User: My target is RsfS, a ribosomal silencing factor from Legionellales, possibly just one domain of it.

Target sequence: MSEQPLLLKKLVKALDDNQAIDIVTINVTQQTSVTDYMVICSGRSSRHVKAIAELVIEKMKAEGLKALSQNGLETGEWVLVDFGDFVLHVMLADIRSFYNLEGLWQNPSNN

Starting 74-residue minibinder: MYEKLRKLIEKIEDEEDRKAALAGVDKLEKNKDNPQYADVVDKAADFLKKMKEQGASSRMALIVITAYTEFLPQ

In silico complex, binder last:
């Protein structure tokens, strides 16, 4: 059995097909029970961020995974999409670097 | 500033989610003057305010607050 859910793999492929940048998946089941995976990526512009989010929401709906909620589409600076077992962040690179959410969970080289 | 965050969080209908979010805010406030954590605390408080102002769900707020408070001392 795969270590990643099939729907998570489909989400990542949908992001890649829409040219999302630096896609990171983080398994957060050991830190919280509210969701299983945090998925973080960037867009080149606010227009691109909005497009990634909108197209991926529609693609995942076609795959049988309907978003529970979404926020930030209006500005395109930081779009949050709640898929239940996955939470997607699509962000401008500057916004992503400032908040550094993946650094907090991964702690890749930090003491 | 933390009292404003608590007032926004008290509007969360689910009791379990509300309690978890309030605990996270308590951890933020407890650590706000600790030089080791001050930057993380400031960013978390700012992000939570922006999320709630945009109408983000209680579930999204809980996810973010747990992410920022996971490594804070109790």
């Amino acid at each position: 059995m795969s270590e990643q859910p099939l729907l998570l793999k489909k989400l990542v492929k949908a992001l890649d097909d829409n040219q999302a940048i630096d896609i990171v998946t983080i398994n957060v089941t050991q830190q919280t029970s509210v969701t299983d995976y945090m998925v973080i990526c960037s867009g080149r512009s606010s227009r691109h961020v909005k497009a990634i989010a909108e197209l991926v929401i529609e693609k995942m709906k076609a795959e049988g995974l309907k978003a529970l909620s979404q926020n930030g589409l209006e500005t395109g600076e930081w779009v949050l999409v709640d898929f239940g077992d996955f939470v997607l962040h699509v962000m401008l690179a500057d916004i992503r670097s400032f908040y550094n959410l993946e650094g907090l969970w991964q702690n890749p080289s930090n003491n | 500033m933390y009292e404003k965050l608590r007032k926004l969080i008290e509007k969360i209908e689910d009791e379990e989610d509300r309690k978890a979010a309030l605990a996270g805010v308590d951890k933020l406030e407890k650590n706000k003057d600790n030089p080791q954590y001050a930057d993380v605390v400031d960013k978390a408080a700012d992000f939570l305010k922006k999320m709630k102002e945009q109408g983000a769900s209680s579930r999204m707020a809980l996810i973010v607050i747990t992410a920022y408070t996971e490594f804070l001392p109790q």

What is the site like?

Reply: It spans the target's helical residues F98, Y99, L101, L104 and W105, strand residues including N71, W78, L80 and D82, and a loop from Q31 to T35. The binder faces it mainly with its third and fourth helices. All structures and binding effects here are computed, not measured. Each candidate is compared with the parent, the best design so far.

User: Should I expect these binder mutations to boost binding: D to H at position 46, A to K at 56, L to M at 62 and F to L at 71?

Reply: No, a decline is predicted, so the parent stays. In the parent, D46 hydrogen-bonds to target Y99, while L62 and F71 rest against target V34 and L104. The candidate cannot be placed reliably, leaving the cause unclear.

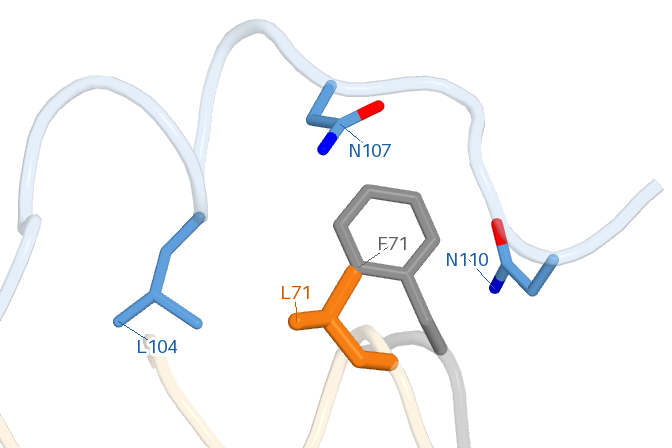
F to L at 71 near target L104, N107 and N110, with the old side chain gray, the new orange and target residues blue. The close-ups each come from a single predicted structure, whose polar contacts are dashed; the discussion ignores those that don't recur across predictions.

User: Explain the effect of F to A at position 47, A to S at 67, E to H at 70 and F to N at 71.

Reply: They enhance predicted binding, and all carry forward. Binder S67 adds a hydrogen bond to target W105. Binder H70 and N71 both hydrogen-bond to the target's L104 backbone, and H70 also bonds to target Q31. The smaller binder A47 still meets target W78 and Y99. The added polar pairing may help, though no mutation is isolated.

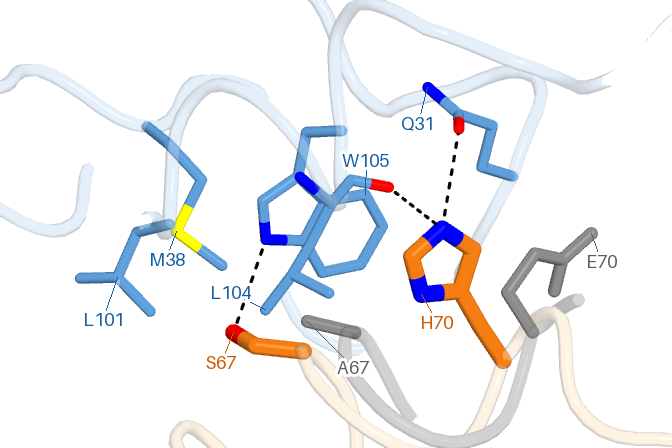
A to S at 67 and E to H at 70, with target Q31, L104 and W105.

User: Would I to L at position 12 hurt the binder's grip?

Reply: No, predicted binding holds about steady, and the parent stays. This loop position goes from no lasting contact to grazing target S33 and V34. Nearby binder residues gain contacts, but hydrogen bonds to target Y99 and N71 disappear, perhaps offsetting them.

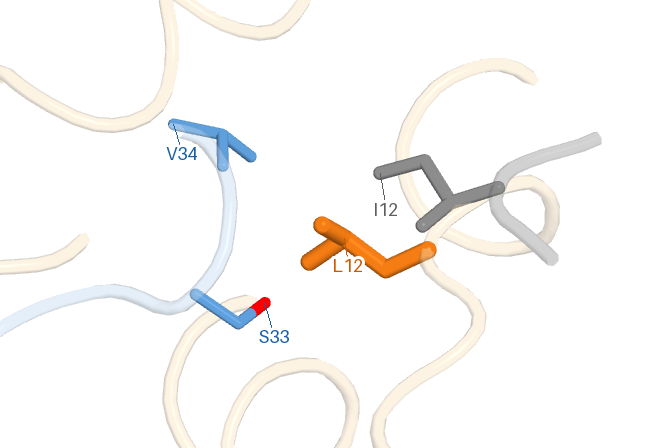
I to L at 12 beside target S33 and V34, with the old binder overlaid on the new pose.

User: Up, down or flat: V to A at position 40, Q to T at 54, A to L at 56 and V to Q at 64?

Reply: Down, by prediction, so they are dropped. Binder T54 keeps glutamine's bonds to target N71 but not T75. Binder Q64 brings a polar amide against target W78 and L80, while I63 loses target L80 and Y68 loses its bond to the target's Y99 backbone. Disturbing this hydrophobic patch may be costly.

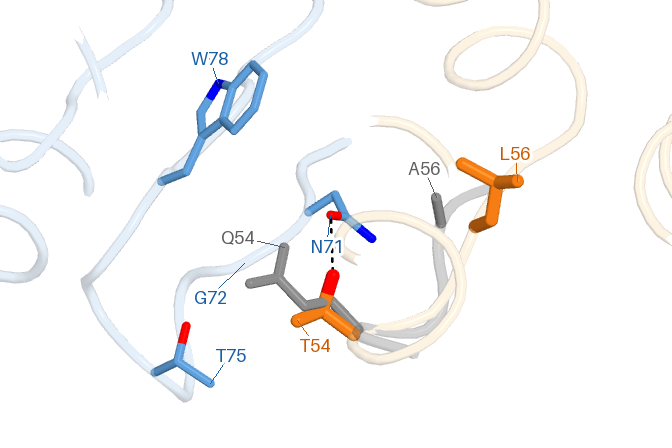
Q to T at 54 and A to L at 56, with target N71, T75 and W78.

User: Is a boost likely from V to T at position 40, A to F at 47, S to A at 67 and H to E at 70?

Reply: No, expect a decline, and the parent stays. Three of these restore starting residues. Binder F47 reaches target L101, but positions 67 and 70 lose their hydrogen bonds to target W105, Q31 and L104. Those bonds may be worth more than the extra aromatic bulk.

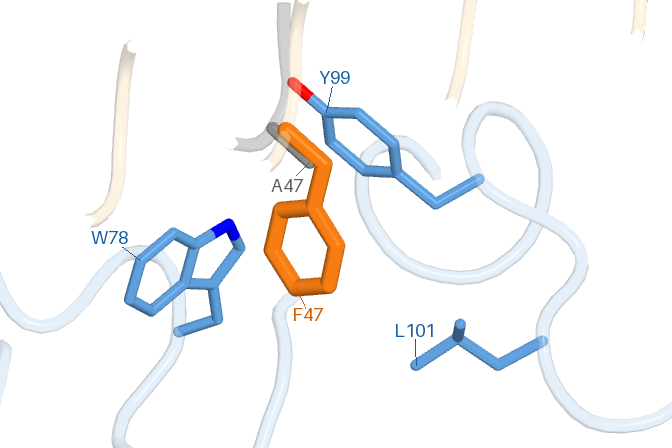
A to F at 47, with target W78, Y99 and L101.

User: What happens with K to Q at position 43, K to L at 50, I to Q at 63 and Y to E at 68?

Reply: Predicted binding is severely impaired, and none is kept. No dependable complex emerges. In the parent, I63 lies against target L80 and V87, and Y68 against target L101 and L104, surfaces that polar replacements plausibly suit poorly. The lysines' bonds to target F98 and E77 are also at stake, so blame is uncertain.

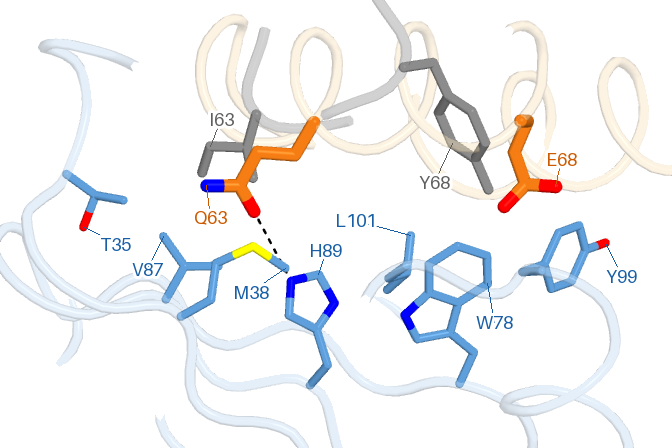
I to Q at 63 and Y to E at 68, with target V87, Y99 and L101.

User: Would M to I at position 60 weaken the grip?

Reply: No, it is predicted to improve it, making this the new parent. Binder I60, on helix 4, keeps methionine's contacts with target Q70, N71 and L80, though not S69. With no contact gained, the benefit may come from a stiffer, branched side chain fitting this strand surface.

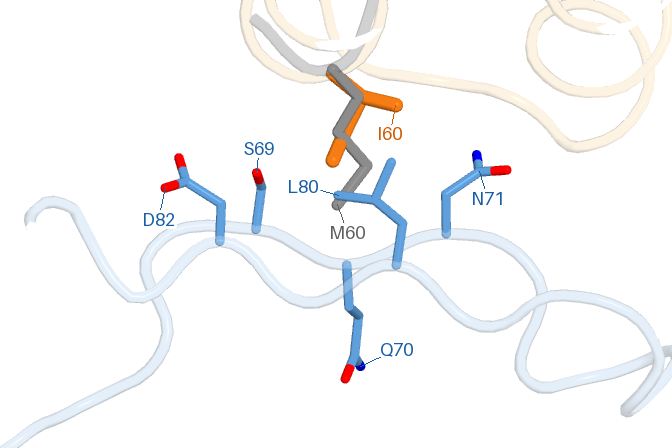
M to I at 60, with target S69, Q70, N71 and L80.

User: Up, down or flat: V to I at position 40, I to Y at 60, H to N at 70 and N to F at 71?

Reply: Sharply down in the prediction, so the parent stays. Binder positions 70 and 71 both lose their hydrogen bonds to the target's L104 backbone. Binder Y60 bonds to the backbone of target S69 and L80, but binder M51 loses packing against target N71. The bulky ring may crowd its neighbours, although the effects cannot be separated.

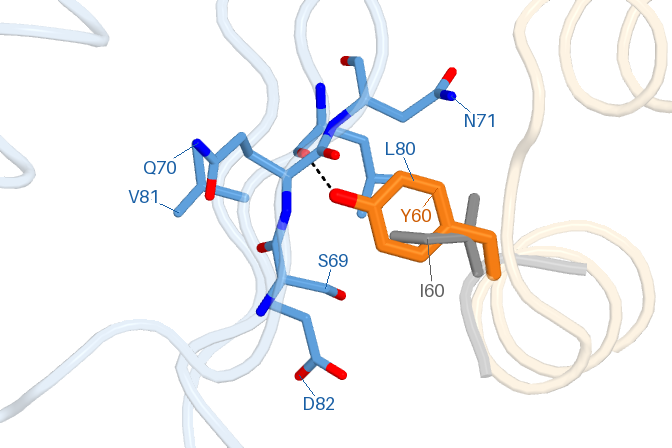
I to Y at 60, with target S69, N71 and L80.

User: Should I expect K to I at position 52 to boost binding?

Reply: Yes, a boost is predicted, and I52 joins the parent. Neither residue makes lasting target contact, so any effect is probably indirect, perhaps through the seating of helix 3. Binder K50 trades its salt bridge with target E77 for a hydrogen bond to target Y99, and binder S57 gains one to target S69.

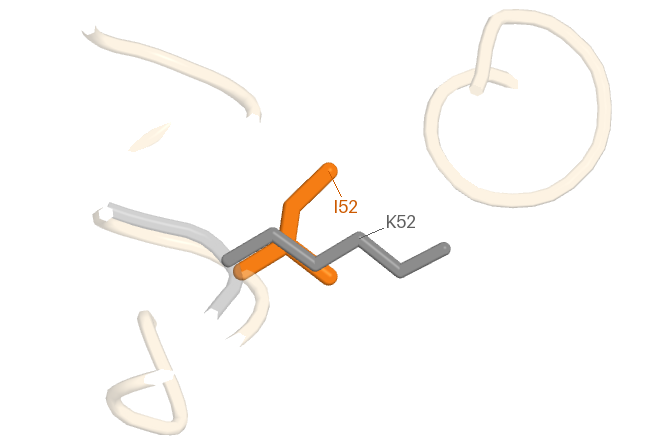
K to I at 52, with no target residue close enough to draw.

User: Explain the effect of K to M at position 43, A to P at 47, M to L at 51 and G to D at 55.

Reply: They greatly impair predicted binding and are discarded. Binder M43 lacks lysine's hydrogen bond to the target's F98 backbone, and L51 loses target N71 and W78. Binder P47 still meets target W78 and Y99, but proline lacks a backbone NH and may distort helix 3.

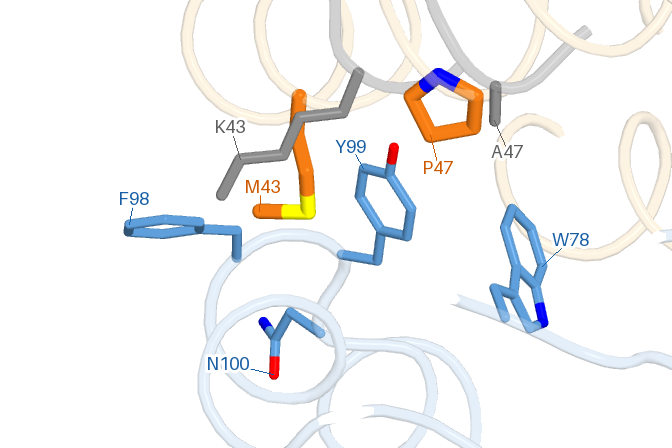
K to M at 43 and A to P at 47, with target W78, F98 and Y99.

User: Would Q to K at position 36 hurt?

Reply: No, binding should hold steady in the model, and the parent stays. Neither side chain at this binder loop position keeps contact with the target.

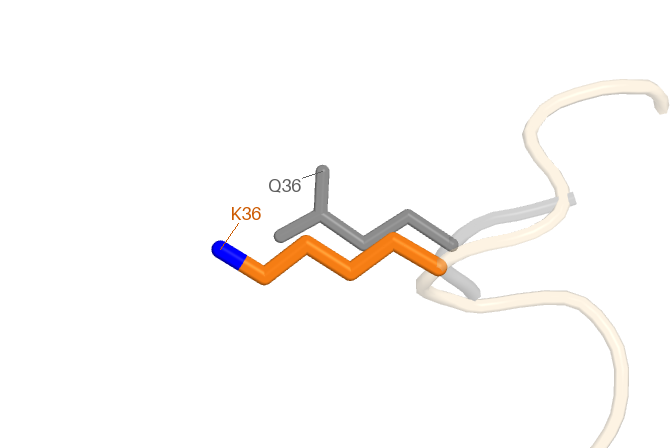
Q to K at 36, with no target residue close enough to draw.

User: Up, down or flat: G to L at position 55?

Reply: Down, as modelled, so glycine stays. Binder G55 brushes target N71, whereas leucine makes no lasting contact, and binder M51 loses target N71 too. Those losses may not explain it; the loop between helices 3 and 4 may favor a backbone shape that glycine adopts easily.

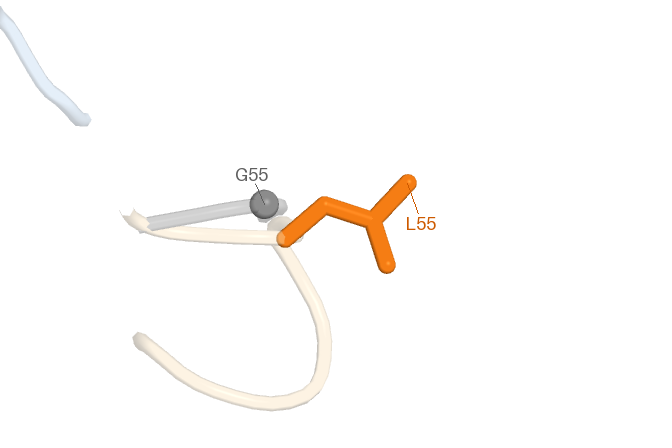
G to L at 55, with no target residue close enough to draw.

User: Is a boost likely from D to H at position 46, Q to H at 54, I to L at 60 and T to F at 66?

Reply: No, expect a steep decline, leaving the parent in place. Binder H46 loses the hydrogen bond to target Y99, H54 bonds to target N71 only through its own backbone, and L60 loses target S69 and N71. The larger binder F66 shifts from target V34 toward Q31 and T32. Several small misfits may add up.

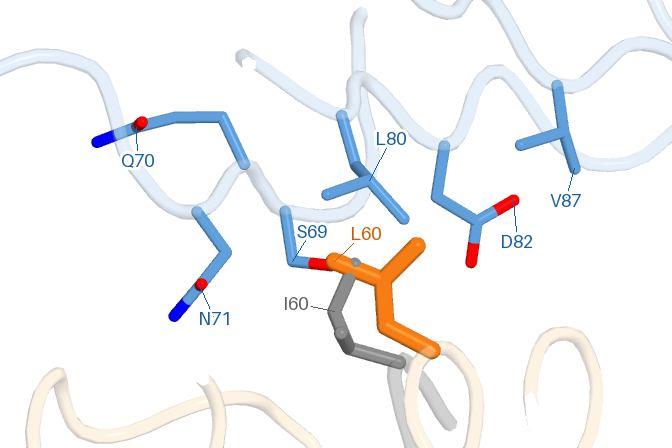
I to L at 60, with target S69, N71, L80 and D82.

User: What do K to V at position 43, M to N at 51, L to K at 62 and H to V at 70 do?

Reply: They impair predicted binding heavily, and none carries forward. Binder V43 and V70 have no polar side-chain groups, and the hydrogen bonds to the target's F98 and L104 backbones vanish. Binder N51 loses target W78, while K62 puts a charge beside hydrophobic target V34. Any of these could contribute.

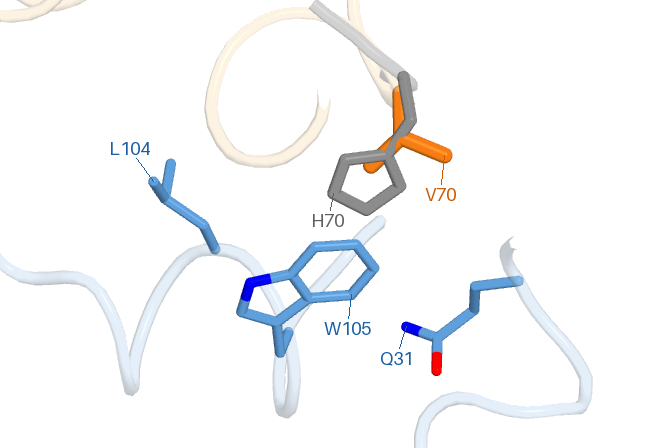
H to V at 70, with target Q31, L104 and W105.

User: Would M to L at position 51 alone hurt the grip?

Reply: No, predicted binding is about the same, and the parent stays. Leucine only grazes target N71, giving up a backbone hydrogen bond and the contact with target W78. These seem dispensable, suggesting that this mutation alone did not cause the drop in the candidate with proline.

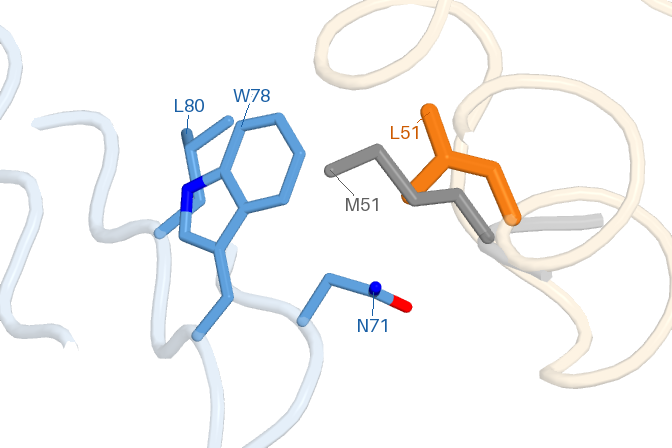
M to L at 51, with target N71, W78 and L80.

User: Up, down or flat: A to G at position 21, Q to K at 36, A to I at 45 and T to V at 66?

Reply: Up, by prediction, and all four enter the parent. Binder V66 keeps threonine's contacts with target V34 and W105 while replacing a hydroxyl with a methyl, which may suit these hydrophobic neighbours. Binder K36, neutral alone earlier, now skims target N111, which binder Y37 also meets. Binder positions 21 and 45 stay off the interface, and credit cannot be assigned.

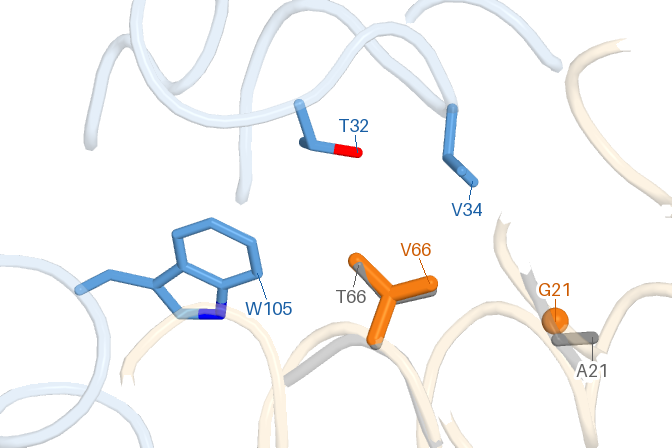
T to V at 66 and A to G at 21, with target T32, V34 and W105.

User: Should I expect D to L at position 46 to boost binding?

Reply: No, expect essentially no change, so aspartate stays. Binder L46 exchanges a hydrogen bond to target Y99 for contact with target F98, while binder K50 switches from target Y99 back to E77. The two arrangements appear comparable.

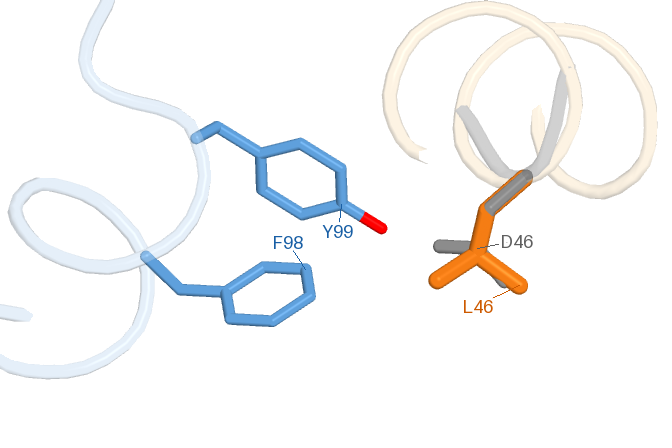
D to L at 46, with target F98 and Y99.

User: Which design is best overall?

Reply: The parent that acquired G21, K36, I45 and V66. Its predicted binding is far better than the starting design's, with a confidently modelled interface.

Final sequence: MYEKLRKLIEKIEDEEDRKAGLAGVDKLEKNKDNPKYADVVDKAIDALKKMIEQGASSRIALIVIVSYTHNLPQ

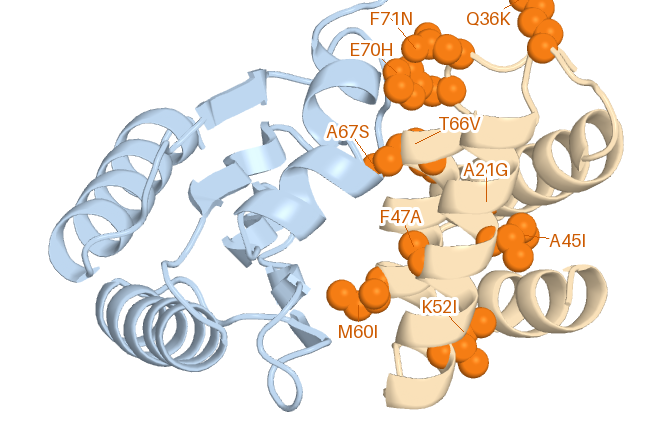
The final complex, with the target pale blue, the binder pale orange and side chains that differ from the start as orange spheres.

User: What does this target want from a binder?

Reply: The predictions favor hydrophobic contacts bordered by hydrogen bonds. On the binder, that means I60 and I63 over target L80, L62 and V66 against target V34, Y68 against target L101 and L104, and a small A47 beside target W78 and Y99. Around them, binder K43 bonds to the target's F98 backbone, R59 forms a salt bridge with target D82, and S67 bonds to target W105. Binder H70 and N71 both engage the target's L104 backbone.

Single mutations support binder I60, I52 and G55, and show that leucine is tolerated at 46 and 51. The remaining preferences rest on modelled contacts or grouped mutations. With that caveat, the predictions argue against polar replacements at binder positions 63 and 68, proline in helix 3, large rings at 60 and 66, and losing the hydrogen bonds at 43, 67, 70 and 71.